The target is a ubiquitin-like domain-containing protein from lamiids, possibly a single domain of it.

Target sequence: MAAVARGRKMKIKVESLLSAEFYVEMKETQKVADLLKIIKRMWGDKDDYFCLYHSSAKMQSDKPLFEYNIRDGSVVKVALFVESP

Starting minibinder sequence: SREEMEKLIAKFVEYYKMMMAYVRQNFSEEEQERERERIKRSLKLELDSFLKKNGVSKGEREELVQELDERMNAAN

Predicted starting complex, target first:
Amino acid sequence: MAAVARGRKMKIKVESLLSAEFYVEMKETQKVADLLKIIKRMWGDKDDYFCLYHSSAKMQSDKPLFEYNIRDGSVVKVALFVESP
Amino acid sequence: SREEMEKLIAKFVEYYKMMMAYVRQNFSEEEQERERERIKRSLKLELDSFLKKNGVSKGEREELVQELDERMNAAN
Repeated sequence: MAAVARGRKMKIKVESLLSAEFYVEMKETQKVADLLKIIKRMWGDKDDYFCLYHSSAKMQSDKPLFEYNIRDGSVVKVALFVESP
Repeated sequence: SREEMEKLIAKFVEYYKMMMAYVRQNFSEEEQERERERIKRSLKLELDSFLKKNGVSKGEREELVQELDERMNAAN
């Protein structure tokens, strides 16, 4: 587990159209799915589809955050859809 | 207030532009128009639902959704 040696967390700002923004602390080796779990817990157990964007890249749940160049101070934007894309 | 509504619509347009940048990079020209219409419909429904929950009249909601639609079309 070589990637586990660094314990440094990054603060990520989570923004959406309709909900108050919040910050989350995560390691860059964690997956987008882990961020999605935090967001769903913050906003409740709705079956709404969430899309996550960093800059113009749509983030895929099975990828680590570092694939999208997410670092301390990065902003992740959450788009909600009433139906799946 | 009017200032708050302008900020809200501007944020919806910002999200539209962000999502369309992804669509232009990742979909064929044939698929892009379908994806654009799907995104626009979803954003208009989200705005209307939010305004309804906050007690905005149907007439004012229709005006604001139309403004969003016009601004999304202008951003193409």

Every structure and outcome described here comes from a model's prediction, and none from an experiment.

The K11E+R41H+L45V variant is built from the starting design, the initial incumbent, and is predicted to be a far weaker binder. The model cannot place it reliably. In the incumbent, Lys11 on helix 1 hydrogen-bonds to the backbone of target Ser16 and rests against target Leu17. On helix 2, Arg41 forms a salt bridge with target Glu83, while Leu45 only grazes target Val82. Glutamate cannot donate lysine's hydrogen bond and histidine is shorter than arginine and mostly uncharged, so either substitution could be responsible.

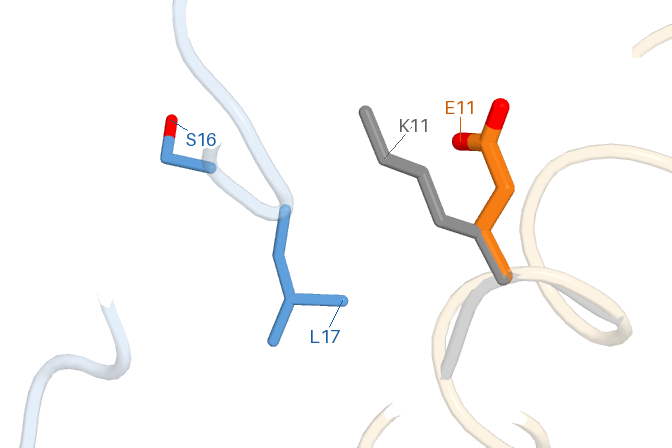
K11E near target Ser16 and Leu17, with the variant laid onto the earlier pose; old side chains are gray, new ones orange and target residues blue. The close-ups each come from a single predicted structure, whose polar contacts are dashed; some don't hold up in repeat predictions, and the text doesn't count them.

Carrying K11R+I39V+F50L, the modelled complex appears far less stable than the incumbent, and its arrangement is uncertain. Arginine keeps the charge of binder Lys11 but changes its hydrogen-bonding geometry. The other substitutions shrink helix 2 residues: Ile39, which brushes target Phe81, and Phe50, which lies against target Leu18. Their effects cannot be separated here.

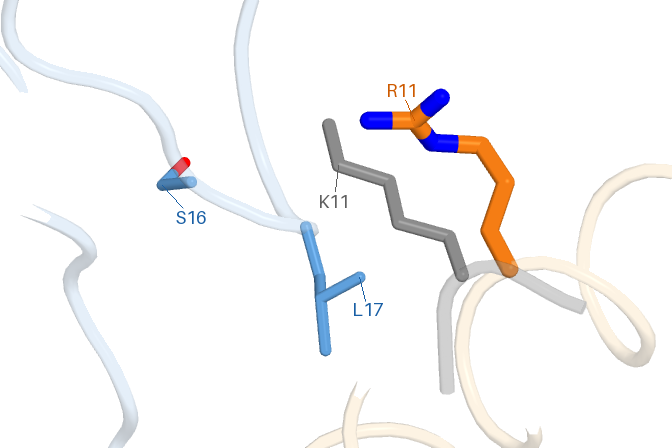
K11R beside target Ser16 and Leu17.

Variant F12I is predicted to preserve affinity. On helix 1, Phe12 covers both Leu17 and Leu18 of a target loop, whereas isoleucine reaches only Leu17. Elsewhere, binder Met18 gains contact with target Ser56, which may offset the loss. The incumbent keeps phenylalanine.

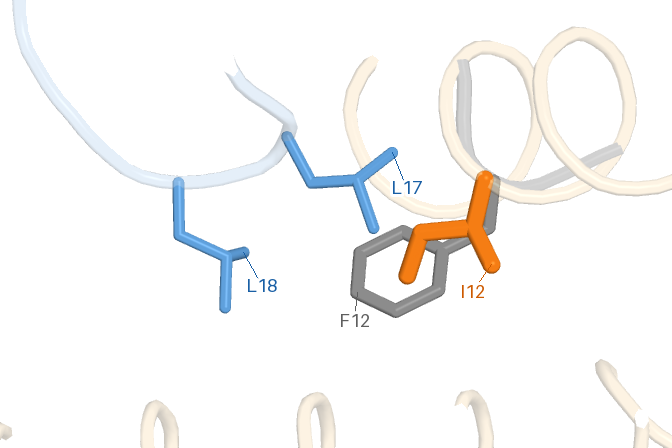
F12I beside target Leu17 and Leu18.

Benchmarked against the incumbent, M19R+R38M+K53S ranks about equally for predicted binding. On helix 1, Arg19 keeps methionine's contact with target Tyr53, probably through its aliphatic stem, but trades target Phe81 for Ala79. On helix 2, Met38 gives up arginine's contact with target Pro85 and only skims Phe81, which binder Ser42 also leaves. Ser53 removes a positive charge that sat near target Lys46. That relief may balance the lost packing, and the substitutions are not kept.

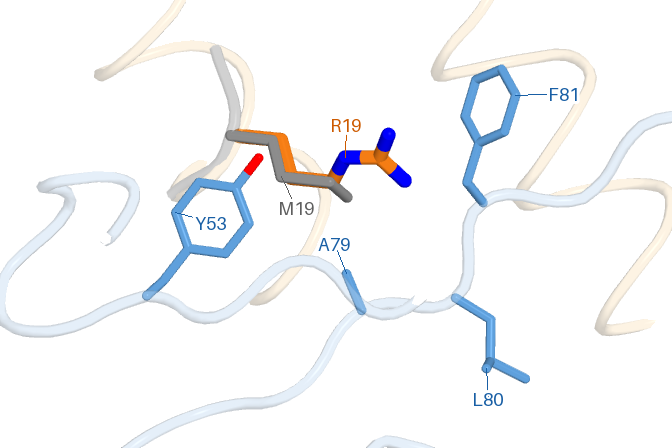
M19R with target Tyr53, Ala79, Leu80 and Phe81.

On this prediction, L43I would make binding much weaker, with no dependable placement on the target. Binder Leu43, on helix 2, has only a glancing contact with target Leu17, which does not explain so large an effect. Isoleucine branches closer to the backbone and might disturb the helix or the packing within the binder.

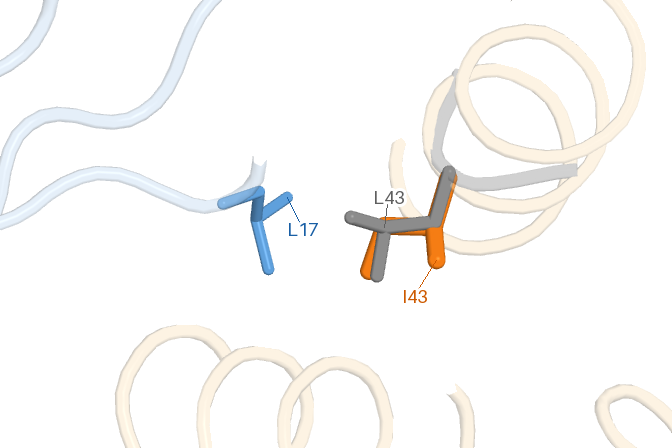
L43I near target Leu17, with the variant laid onto the earlier pose.

The F50L variant is set against the incumbent, and its computed binding is essentially indistinguishable. Binder Leu50 meets target Leu18 as phenylalanine did, although binder Phe12 loses touch with that residue. Position 50 therefore seems not to need an aromatic ring, and F50L alone does not account for the result of K11R+I39V+F50L. The incumbent stands.

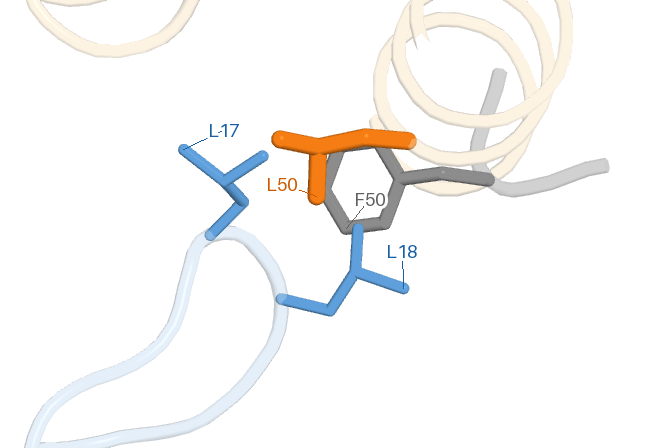
F50L with target Leu17 and Leu18.

Built from the incumbent, M19Q+Y22K+K53N is expected to be a far weaker binder, and the model finds no convincing way to dock it. In the incumbent, Met19 lies against target Tyr53 and Phe81, and Tyr22, a turn further along helix 1, against target Tyr53 and Lys58. The variant makes both positions more polar and could bring a positive charge close to Lys58. These seem likelier causes than removing the binder's charge near target Lys46, though none is isolated.

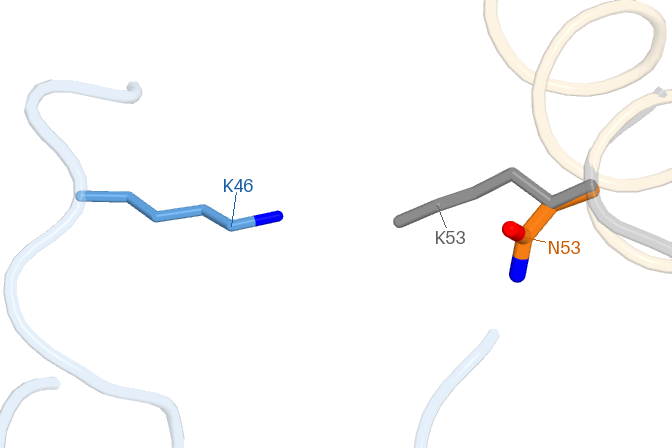
K53N near target Lys46, with the variant laid onto the earlier pose.

With L8W+E14Q+M19K, the predicted complex appears much less stable than the incumbent and has no well-defined geometry. All the substitutions fall on helix 1. Tryptophan adds bulk where Leu8 just reaches target Leu17 and Leu18, Gln14 cannot form glutamate's salt bridge with target Lys77, and Lys19 puts a charge where methionine met the target's aromatic rings. Arginine was tolerated at position 19 in another combination, so charge there is not a sufficient explanation.

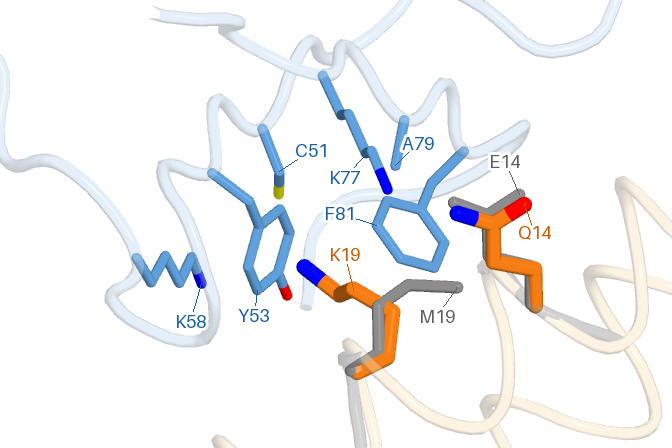
M19K and E14Q with target Cys51, Tyr53, Lys58, Lys77, Ala79 and Phe81, the variant laid onto the earlier pose.

Variant Y22W is predicted to be strongly affinity-enhancing. Binder Trp22 retains tyrosine's contacts with target Tyr53 and Lys58 and extends to Ala57, while binder Met19 now also reaches target Ala79. The broader indole ring probably covers the junction of strand and loop more completely, burying more nonpolar surface. This variant becomes the incumbent.

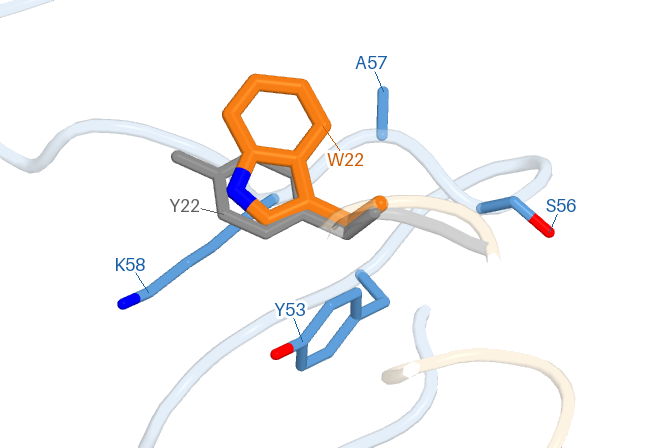
Y22W with target Tyr53, Ser56, Ala57 and Lys58.

Measured by prediction against the new incumbent, Y15N ranks far lower for binding, and its position on the target is unresolved. Binder Tyr15, on helix 1, lies across target Ser16, Leu17 and Lys77 and hydrogen-bonds to the backbone of Ser16. Asparagine can form hydrogen bonds too, but probably lacks the reach and flat surface to bridge this loop and the neighboring strand.

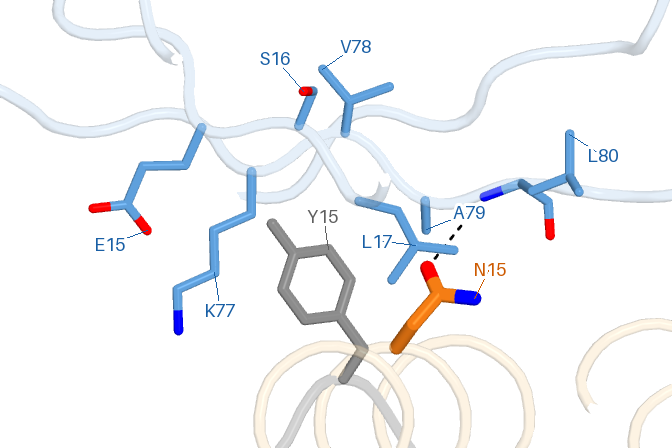
Y15N with target Glu15, Ser16, Leu17, Lys77, Val78, Ala79 and Leu80.

According to the model, W22Y+L43A+E46W would weaken binding greatly, leaving no trustworthy complex. Reverting binder position 22 undoes the substitution that brought contact with target Ala57. Alanine truncates binder Leu43, near target Leu17, a position already sensitive to isoleucine. Tryptophan may crowd the place where Glu46 of helix 2 meets target Leu18 and Leu80. Each could contribute.

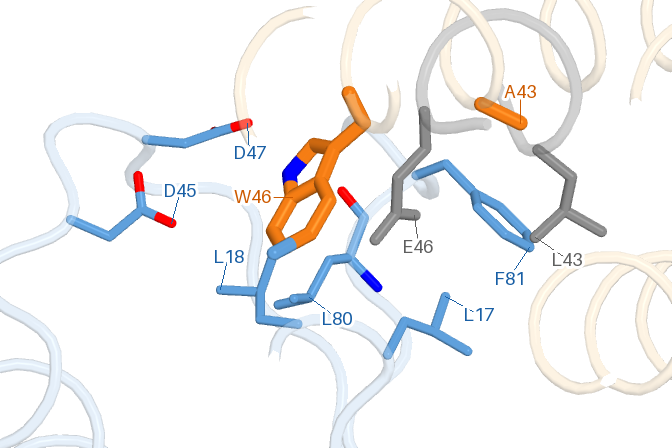
E46W and L43A with target Leu17, Leu18, Asp45, Asp47, Leu80 and Phe81.

When F12W+A21G+F50G is compared with the incumbent, its predicted binding is far inferior. Binder Trp12 still covers target Leu17 and Leu18, and Gly21 on helix 1 grazes target Ser56 as alanine did. Gly50, however, retains little contact with Leu18. Binder Glu46 also loses Leu18, and Trp22 loses target Ala57. Thinner packing and the flexibility that glycine brings to each helix are plausible causes, though the bulk of Trp12 cannot be excluded.

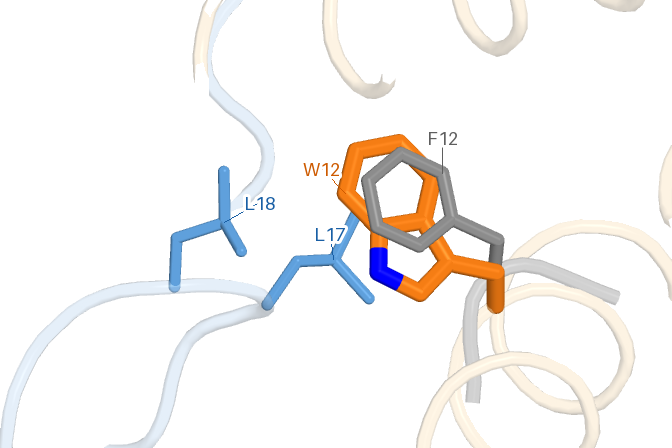
F12W beside target Leu17 and Leu18.

The S42Q variant, made from the incumbent, is predicted to be the weaker binder. On helix 2, Gln42 keeps serine's contact with target Phe81 and adds a hydrogen bond to the backbone of target Val82, but binder Met19 loses target Ala79. The larger side chain may shift how the binder sits, at a cost that the new bond does not repay.

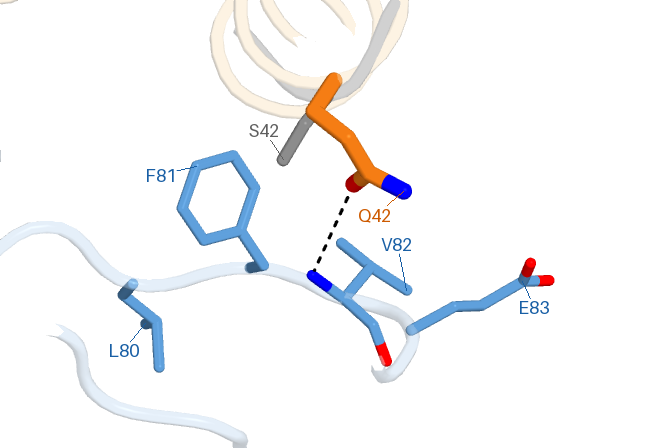
S42Q with target Leu80, Phe81, Val82 and Glu83.

Carrying E14D+Y15W+A21H, the computed complex appears less stable than the incumbent. Binder Trp15 keeps tyrosine's packing partners and spreads to target Glu15, Val78 and Ala79. Binder His21 and Met18 both settle against target Ser56. However, the shorter Asp14 loses the salt bridge to target Lys77, Trp15 lacks the hydrogen bond to the backbone of target Ser16, and binder Met19 leaves target Phe81. The added surface apparently does not make up for these losses.

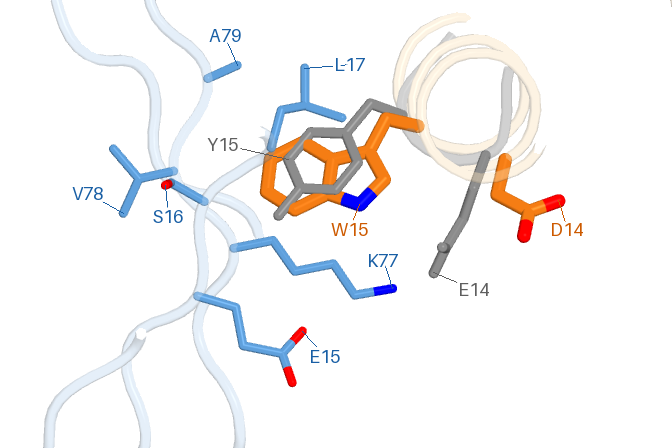
Y15W and E14D with target Glu15, Ser16, Leu17, Lys77, Val78 and Ala79.

Variant S42T is modelled as affinity-lowering. Binder Thr42 loses serine's contact with target Phe81 and only brushes Leu80 and Val82, while binder Arg38 picks up Phe81. Together with S42Q, this suggests that position 42 has little room, even for an extra methyl group.

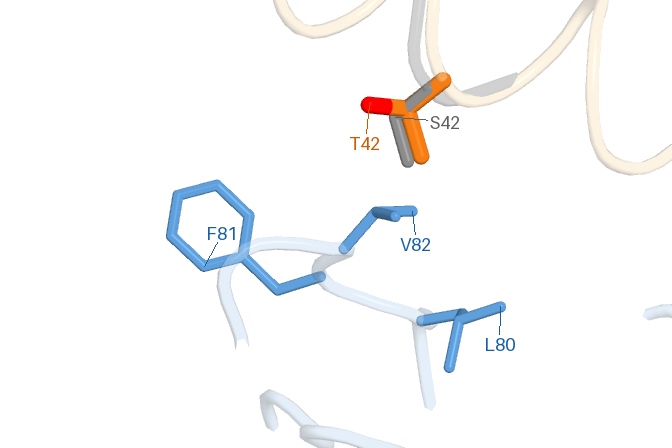
S42T with target Leu80, Phe81 and Val82.

Benchmarked against the incumbent, V23A+E46Q+F50H ranks higher for predicted binding. Binder Gln46 stays against target Leu80 and gains a hydrogen bond to its backbone, though it gives up glutamate's contact with target Leu18. Binder His50 meets Leu18 as phenylalanine did, and position 23 on helix 1 has no persistent target contact before or after. A neutral amide that can donate a hydrogen bond plausibly suits this site better than a carboxylate, but no variant tests E46Q alone. All three substitutions pass into the new incumbent.

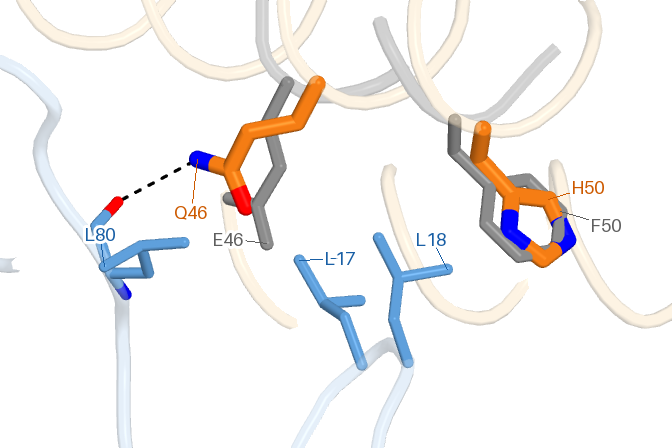
E46Q and F50H with target Leu17, Leu18 and Leu80.

On this prediction, F12L would make binding much weaker. Binder Leu12 keeps target Leu17 but no longer reaches Leu18. Isoleucine lost the same contact without penalty in the starting design, so this loss alone does not explain the result. Side-chain shape may matter, or the substitutions adopted since may have made Phe12 more important.

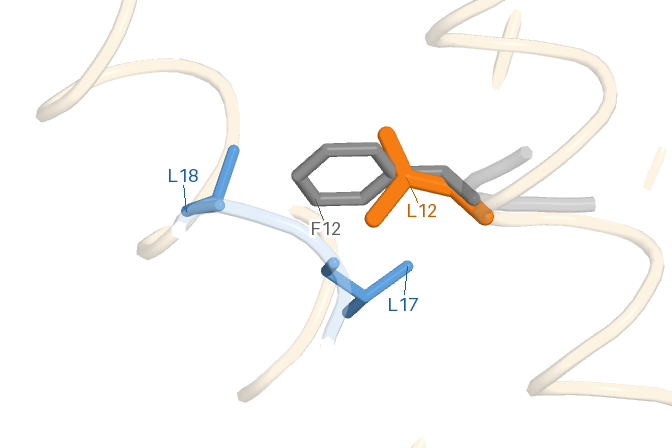
F12L beside target Leu17 and Leu18.

Set against the incumbent, F12Y shows inferior computed binding. Binder Tyr12 also holds target Leu17 and loses Leu18, despite keeping the aromatic ring. Its hydroxyl may be awkward to accommodate in these nonpolar surroundings. Phenylalanine stays.

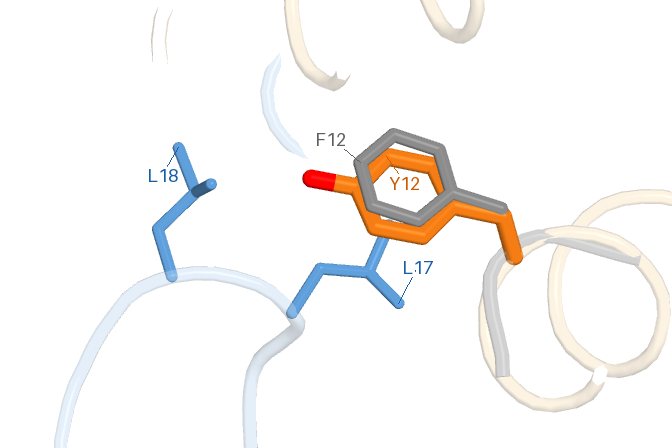
F12Y beside target Leu17 and Leu18.

The best design overall carries Y22W+V23A+E46Q+F50H. It is predicted to bind far better than the starting design, and its interface is modelled with confidence.

Final sequence: SREEMEKLIAKFVEYYKMMMAWARQNFSEEEQERERERIKRSLKLQLDSHLKKNGVSKGEREELVQELDERMNAAN

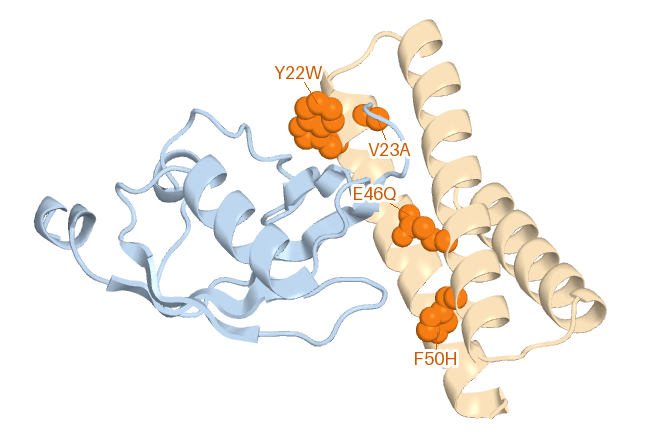
The whole final complex, with the target pale blue, the binder pale orange and the side chains that differ from the start as orange spheres.

The predictions favor a binder that lays large aromatic and nonpolar side chains from helix 1 across the target's strands and adjoining loops. The clearest preferences are tryptophan at position 22, against target Tyr53, Ala57 and Lys58; tyrosine at 15, across target Ser16, Leu17 and Lys77; and phenylalanine at 12, over target Leu17 and Leu18. Binder Met18 and Met19 complete the cover of target Tyr53, with Met19 extending to Ala79 and Phe81.

On helix 2, the predictions favor a small serine at 42 and, on less direct evidence, glutamine at 46. Both hydrogen-bond to the backbone of target Leu80 in the final model. Binder Ile39 and Ser42 meet target Phe81, and Arg38 meets target Pro85. Position 50 seems to need a side chain that reaches target Leu18, as phenylalanine, leucine and histidine all do. The polar links from binder Lys11 to the target Ser16 backbone, Glu14 to target Lys77 and Arg41 to target Glu83 look worth keeping, although they are altered only in combinations.

The predictions argue against a small polar residue at binder position 15, leucine or tyrosine at 12, a larger side chain at 42 and, more tentatively, glycines in the helices. Binder Leu43 is also best left alone, since even isoleucine there is predicted to be very costly despite how little of the target the leucine touches.